# Residue replacements in a minibinder for an Apibacter YegP family protein

The target is a YegP family protein from Apibacter.

Target sequence: MKHSNNIEKFYFEIYKDEDDVSSSNDRFYFKLKDEDGNSYIRSRPHIHKTNCLKELKSVLRNSKNRERFIIEQPFDNTWRVYLKAGNGEKIANSPCFGTEKDAKNFIKDLKSLSLETLVIDKTE

Starting binder: MKKNKLLVAIVSDDGKILAETPFKPESDDPKKVIKQALKIGRRLAKEKGIDPKGVLFIILKKN

Modelled complex:
Amino acid sequence: MKHSNNIEKFYFEIYKDEDDVSSSNDRFYFKLKDEDGNSYIRSRPHIHKTNCLKELKSVLRNSKNRERFIIEQPFDNTWRVYLKAGNGEKIANSPCFGTEKDAKNFIKDLKSLSLETLVIDKTE
Amino acid sequence: MKKNKLLVAIVSDDGKILAETPFKPESDDPKKVIKQALKIGRRLAKEKGIDPKGVLFIILKKN
């Protein structure tokens, strides 16, 4: 029997990104990873962890709506996906893909995200 | 050297921790660890009368 429960396939990590030149401006980020550790999306920076978590939930809600995914081609042979919220803000970006097909396959994978996707908080 | 404790926490939309419980992974396999953590989180939600809709299940370190 095929295993198709996507809850166990992906998880989020929340992390801080410290500036080595200045240690005064911690920013909170989330990223989506698979069980092999590959990273798929990254958030924009957040000053407060609570806002990072709210935007993470926004990703889970909006990933169910195909019209919220935008496929773009910034350069030849380079494709990228971003996800927007209902207010039009970009809330997550994908890595670059070599083909449009790979970008479309990424969208299919993301549509199976659920609210029960696990979050690992690495900030403490 | 500090010993880190892992917790499974239930976190509201506002980022408040609603409940938490100690968590010791039973396996080195990340797939099994993730499945274990979700089972614990769901059980904790039931025990505390927390509606699992609209919350996140989060693994934390606590020093």

Every structure and binding outcome described here is computed rather than measured.

## Round 1: alanine 37 to tryptophan, leucine 38 to tyrosine, leucine 56 to isoleucine, phenylalanine 57 to glutamate

The starting binder, our first reference, has no reliably modelled placement, so these helix and strand residues have no known partners. The variant is predicted to show weaker binding than the reference. It also lacks a dependable placement, leaving the decline unexplained.

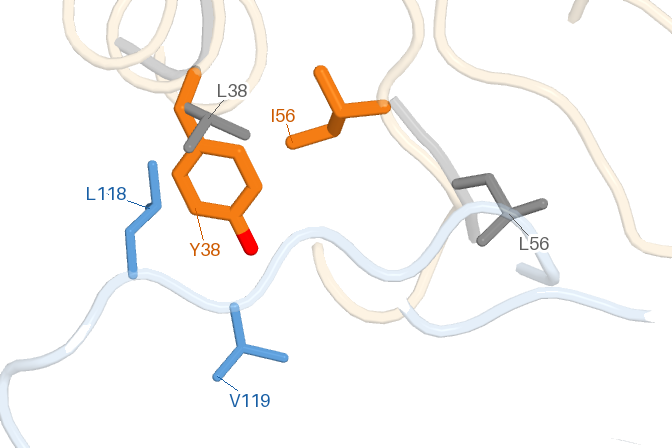
Leucine 56 to isoleucine and leucine 38 to tyrosine near target Leu118 and Val119, with the old binder overlaid on the new pose (old side chains gray, new orange, target blue). Here and below, any dashes link polar atoms that lie close in one sampled model; the text follows the consensus of the predictions, so the two can differ.

## Round 2: isoleucine 59 to valine

Binder Ile59, in the third strand, has no established contacts. Following this replacement, predicted binding improves, and the variant becomes the reference. Val59 rests against target Leu118 and forms backbone hydrogen bonds with target Val119 and Asp121. Its shape may let the two strands pair more readily.

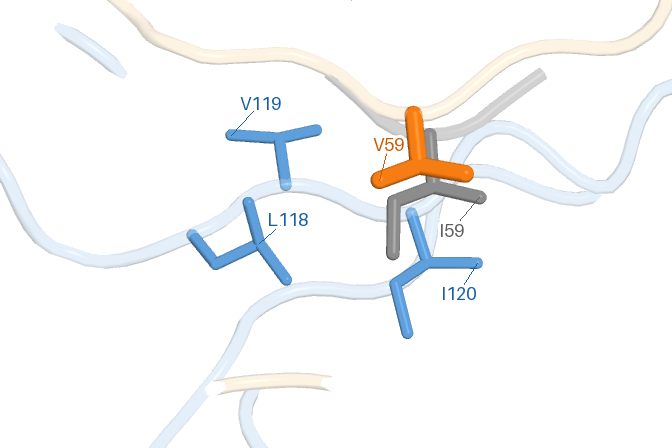
Isoleucine 59 to valine beside target Leu118, Val119 and Ile120.

## Round 3: isoleucine 34 to glutamine

Binder Ile34, in the first helix, packs against target Tyr11 and Leu118. Glutamine makes the design a poorer predicted binder. Its placement becomes uncertain, probably because a polar amide suits this hydrophobic patch badly.

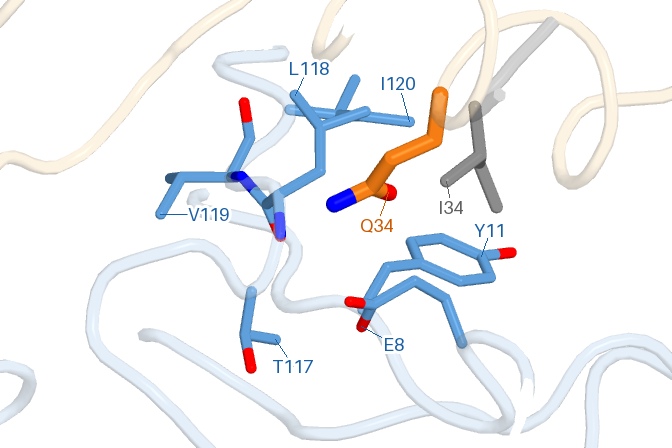
Isoleucine 34 to glutamine, overlaid on the earlier pose, near target Tyr11 and Leu118.

## Round 4: leucine 38 to phenylalanine

One helical turn along, binder Leu38 touches target Glu8 and Leu118. What this replacement produces is much weaker predicted binding. No convincing arrangement remains, suggesting that hydrophobicity is insufficient here without the right shape.

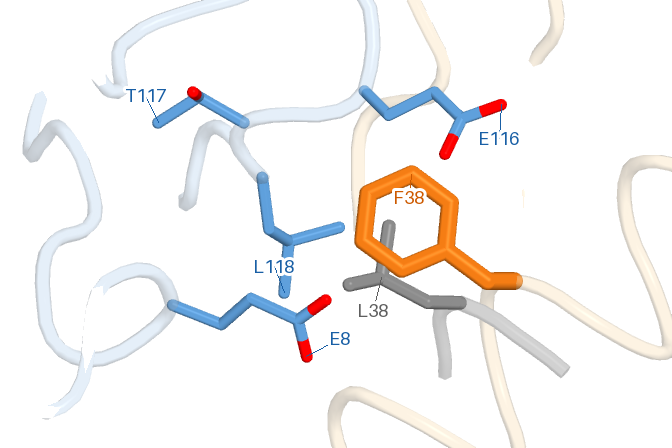
Leucine 38 to phenylalanine near target Glu8, Glu116 and Leu118.

## Round 5: aspartate 13 to asparagine, leucine 38 to serine, arginine 42 to methionine

Binder loop residue Asp13 makes a backbone hydrogen bond to target Lys57, Leu38 touches target Glu8 and Leu118, and helical Arg42 forms a salt bridge with target Glu116. Against the reference, this variant is predicted to be far weaker. It has no reliable placement, and the loss of either charge or of leucine's packing could be responsible.

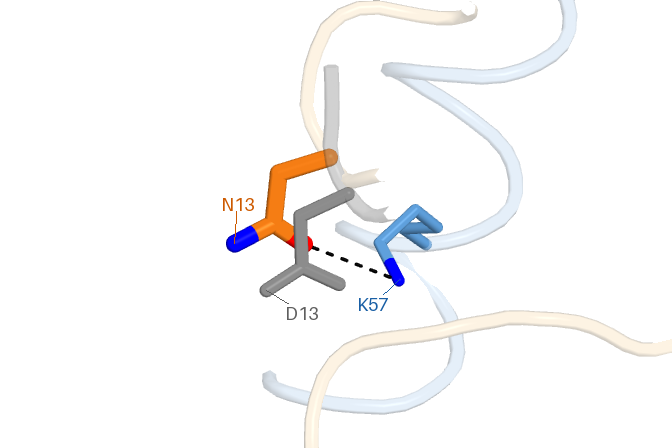
Aspartate 13 to asparagine beside target Lys57.

## Round 6: valine 59 to leucine

Binder Val59 contacts target Leu118 while its backbone pairs with the target strand. The leucine variant is expected to show stronger binding, and it becomes the reference. Leu59 keeps the backbone bonds and packs on target Ile120 instead, while binder Lys35 and Leu56 gain contacts with target Glu8 and Leu53, respectively. Since the equally large isoleucine did less well, shape probably matters more than size.

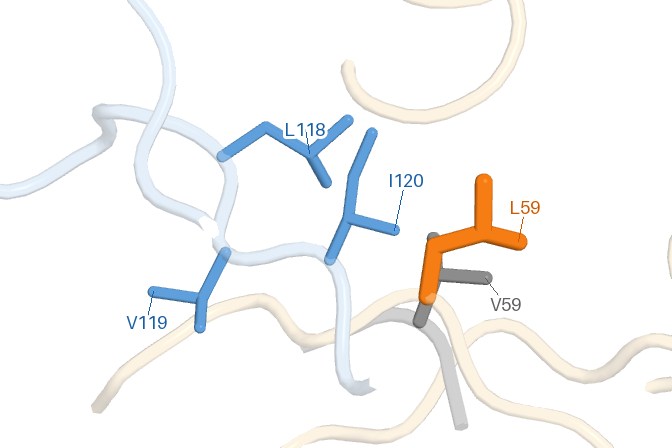
Valine 59 to leucine beside target Leu118, Val119 and Ile120.

## Round 7: arginine 42 to lysine

Binder Arg42 lies against target Glu116, forming a salt bridge. With lysine, the target is expected to be bound less well. Both interactions survive, but the contacts just gained by binder Lys35 and Leu56 disappear. Arginine's broader charged group may position the binder better.

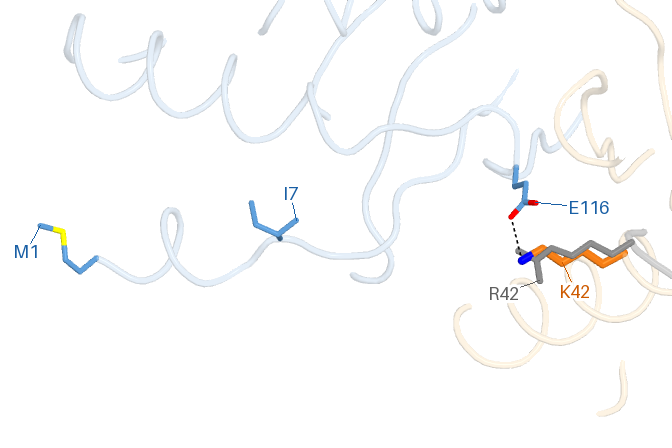
Arginine 42 to lysine near target Ile7 and Glu116.

## Round 8: lysine 61 to tyrosine

Binder Lys61, late in the third strand, packs and forms a salt bridge with target Glu124. Tyrosine lowers predicted binding. It still touches the glutamate, so the missing charge pair is the likely cost.

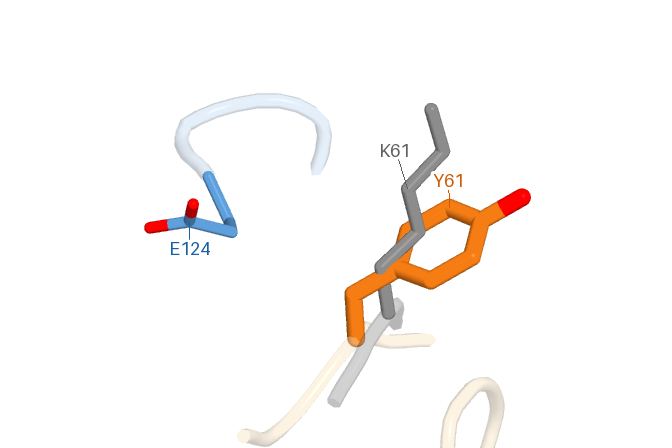
Lysine 61 to tyrosine beside target Glu124.

## Round 9: lysine 35 to glutamate

Binder Lys35, on the first helix, touches target Glu8. This charge reversal produces weaker predicted binding. The new glutamate forms a salt bridge with target Lys9, and binder Ser12 and Asp13 gain backbone hydrogen bonds to target Lys57, but binder Leu56 leaves target Leu53. The polar gains may not repay the lost packing.

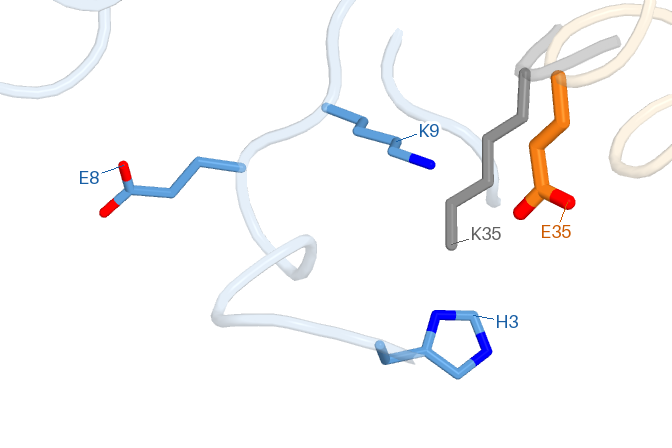
Lysine 35 to glutamate near target His3, Glu8 and Lys9.

## Round 10: aspartate 14 to threonine, isoleucine 34 to lysine, leucine 38 to glutamine, lysine 39 to arginine

Binder Asp14 grazes target Thr50 and Lys54, and Lys39 has no consistent partner. Binder Ile34 and Leu38 flank target Leu118, also touching target Tyr11 and Ile7, respectively. The variant is a much weaker predicted binder than the reference. Its placement is uncertain, plausibly because the helix's hydrophobic face turns polar, though no replacement is isolated.

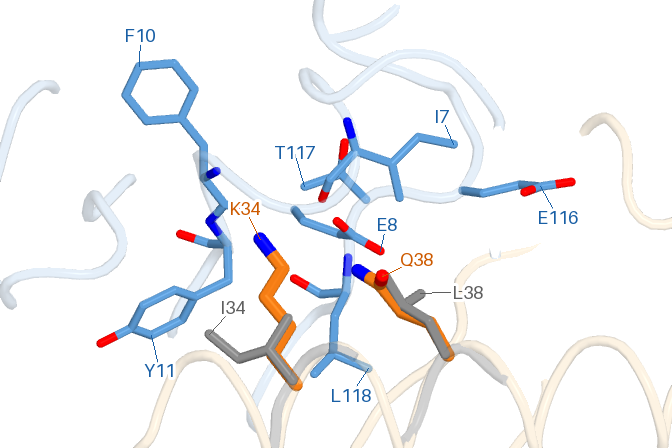
Isoleucine 34 to lysine and leucine 38 to glutamine, overlaid on the earlier pose, near target Ile7, Tyr11 and Leu118.

## Round 11: aspartate 13 to leucine, glycine 15 to proline, lysine 35 to leucine, leucine 56 to phenylalanine

Binder Asp13 forms a salt bridge with target Lys57, Gly15 brushes target Thr50 and Leu53, Lys35 touches target Glu8, and Leu56 meets target Leu53 and Lys57. The variant is predicted to show weaker binding than the reference. Pro15 packs more fully, Phe56 also reaches target Leu56, and binder Val55 gains a backbone hydrogen bond to target Lys57. Leu35 keeps its contact, but Leu13 merely packs on the lysine, and that lost salt bridge may outweigh the gains.

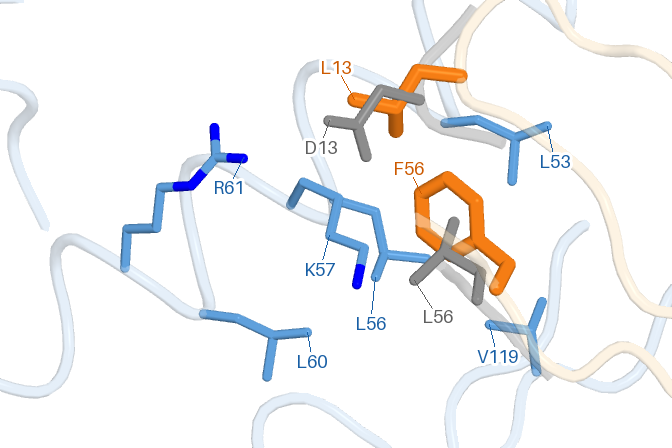
Leucine 56 to phenylalanine and aspartate 13 to leucine near target Leu53, Leu56 and Lys57.

## Round 12: lysine 31 to histidine, lysine 35 to tryptophan, leucine 38 to valine

On the binder's first helix, Lys31 touches target Glu35 and pairs with target Asp36, Lys35 touches target Glu8, and Leu38 meets target Ile7 and Leu118. Following these replacements, predicted binding falls sharply. No dependable placement remains. Lost positive charge near acidic residues and the shorter valine are both plausible causes.

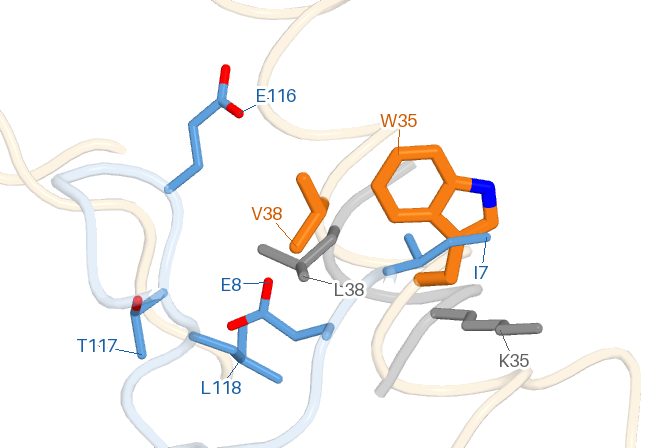
Leucine 38 to valine and lysine 35 to tryptophan near target Ile7, Glu8 and Leu118.

## Round 13: proline 22 to isoleucine

Binder Pro22, in the second strand, makes no consistent target contact. Isoleucine makes predicted binding far worse. It has no steady partner either, yet binder Leu56 and Lys61 lose target Leu53 and Glu124, respectively. The effect seems indirect, perhaps acting through the binder's fold.

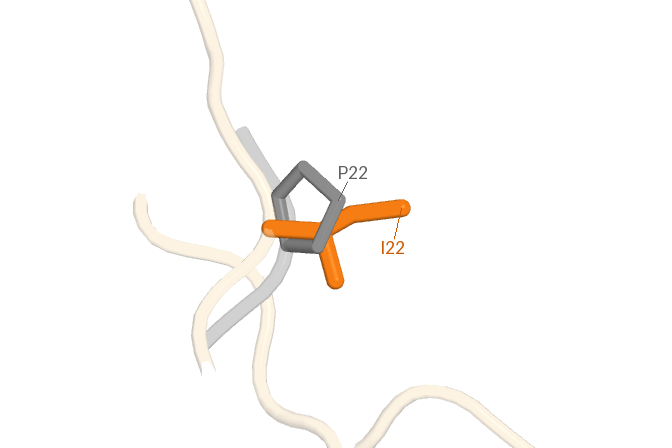
Proline 22 to isoleucine, with no target residue close enough to draw.

## Round 14: aspartate 14 to tyrosine, arginine 42 to tyrosine, leucine 59 to glutamine

Binder Asp14 skims target Thr50 and Lys54, Arg42 pairs with target Glu116, and Leu59 joins the target strand at Val119 through Asp121. These replacements produce much weaker predicted binding. The placement becomes unreliable, possibly because a salt bridge and a hydrophobic anchor go together.

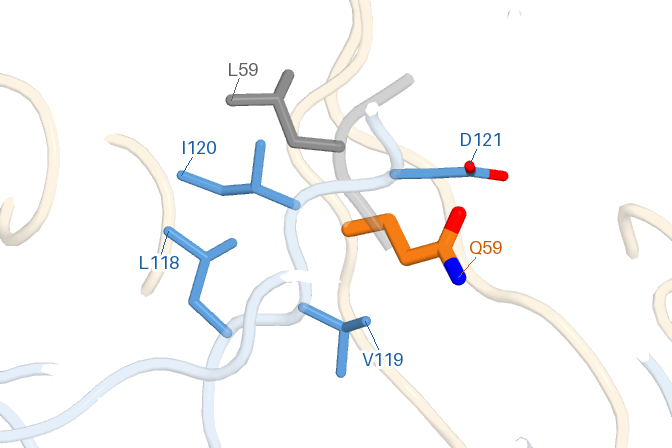
Leucine 59 to glutamine beside target Leu118 through Asp121.

## Round 15: aspartate 13 to glutamine

Binder Asp13 holds a salt bridge to target Lys57. Compared with the reference, this variant is the weaker predicted binder. Gln13 only packs against the lysine, and binder Leu56 loses target Leu53. This single replacement suggests that the negative charge matters.

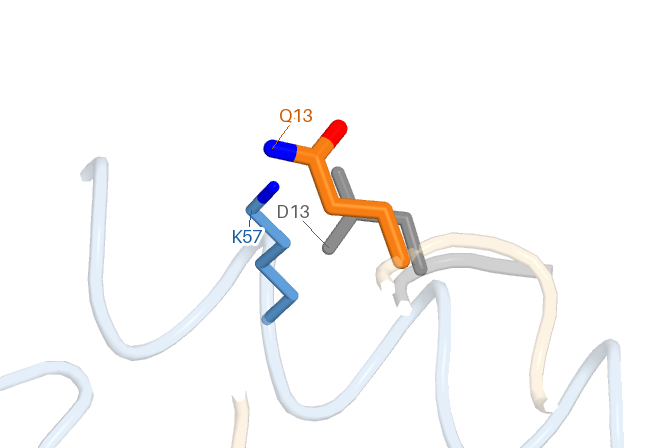
Aspartate 13 to glutamine beside target Lys57.

## Round 16: aspartate 13 to glutamate, lysine 53 to glutamate, glycine 54 to serine

Binder Asp13 pairs with target Lys57, which binder loop residues Lys53 and Gly54 only graze; the former also brushes target Leu115. The variant is predicted to show stronger binding, and it becomes the reference.

Glu13 packs on target Lys57 and forms a salt bridge with target Arg61, while binder Asp14 gains one with target Lys54. Binder Glu53 and Val55 make backbone hydrogen bonds to target Lys57, and Glu53 packs on target Leu115. Ser54 stays marginal, and binder Lys61 loses its packing on target Glu124. Acidic loops probably complement this basic helix, though the replacements cannot be credited separately.

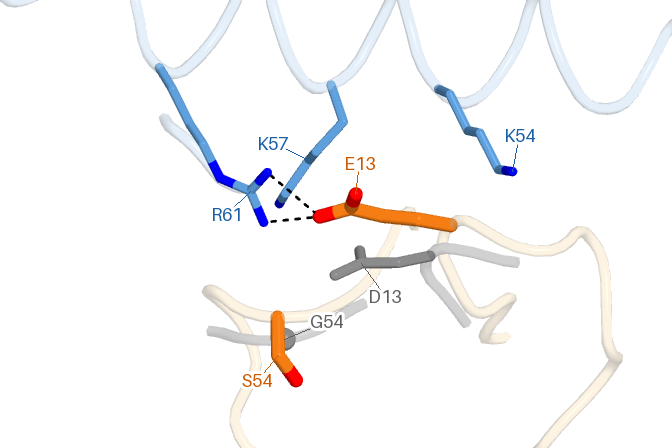
Aspartate 13 to glutamate and glycine 54 to serine near target Lys54, Lys57 and Arg61.

## Round 17: glutamate 13 to tryptophan

Binder Glu13 lies along target Lys57 and pairs with target Arg61. With tryptophan, the target is expected to be bound far less well. Trp13 still touches the lysine, but the salt bridges from binder positions 13 and 14 both vanish. Aromatic bulk apparently cannot substitute for charge.

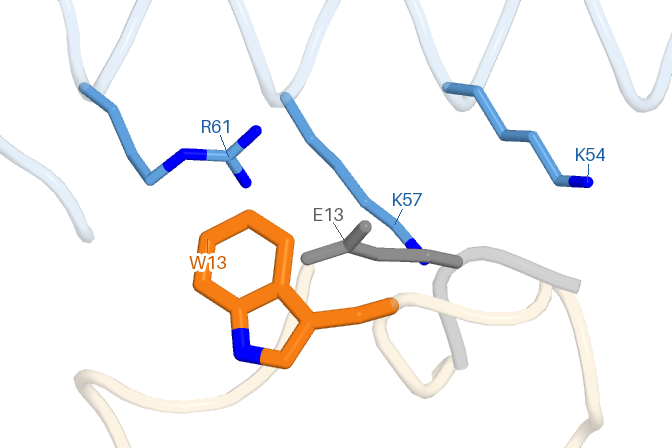
Glutamate 13 to tryptophan near target Lys54, Lys57 and Arg61.

## Round 18: aspartate 29 to serine, proline 30 to isoleucine, valine 33 to leucine, isoleucine 34 to leucine

Around the start of the binder's first helix, Asp29, Pro30 and Val33 lack steady partners, while Ile34 touches target Tyr11 and Leu118. The replacements improve predicted binding and are kept. Ile30 packs on target Tyr11 and Glu35, Leu33 brushes target Leu118, Leu34 retains both contacts, and Ser29 remains unengaged. A wider hydrophobic face is a plausible explanation, though no replacement is tested alone.

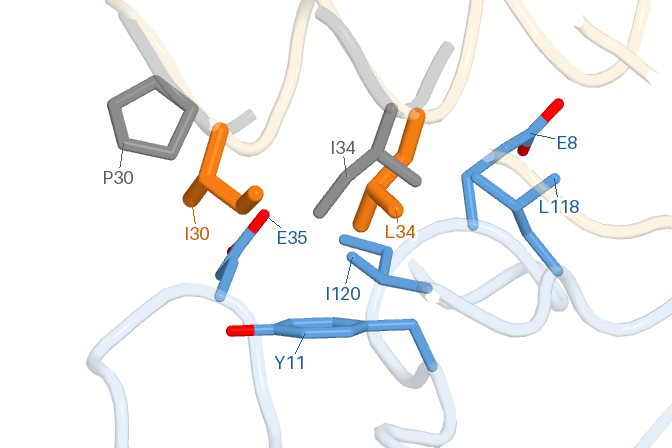
Isoleucine 34 to leucine and proline 30 to isoleucine near target Tyr11, Glu35 and Leu118.

## The final design

The round 18 variant is the best overall, with a confidently modelled interface and far better predicted binding than the start. It carries Leu59 and the replacements from rounds 16 and 18.

Final binder: MKKNKLLVAIVSEDGKILAETPFKPESDSIKKLLKQALKIGRRLAKEKGIDPESVLFILLKKN

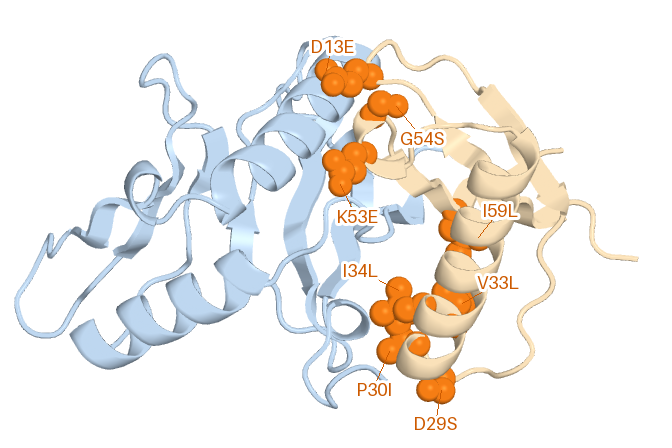
The final complex, with the target pale blue, the binder pale orange and side chains differing from the start as orange spheres.

## What this target wants from a binder

The predictions favor a binder strand that pairs with target Val119 and Asp121 through the backbones of Phe57 and Leu59, with leucine the best residue tried at 59. Beside it, they favor an aliphatic helix face: binder Ile30, Leu34, Ala37 and Leu38 together cover target Tyr11, Leu118 and their neighbors.

Around this core, the models prefer complementary charges. Binder Glu13 and Asp14 meet target Arg61 and Lys54, and binder Arg42 meets target Glu116. Target Lys57 is held by backbone hydrogen bonds from binder positions 53 and 55 and by packing from binder Leu56.

The predictions argue against a neutral residue at binder position 13, a polar one at 34, an aromatic ring at 38 and lysine at 42. They also favor retaining binder Lys35, Lys61 and Pro22, even though that proline makes no steady contact with the target.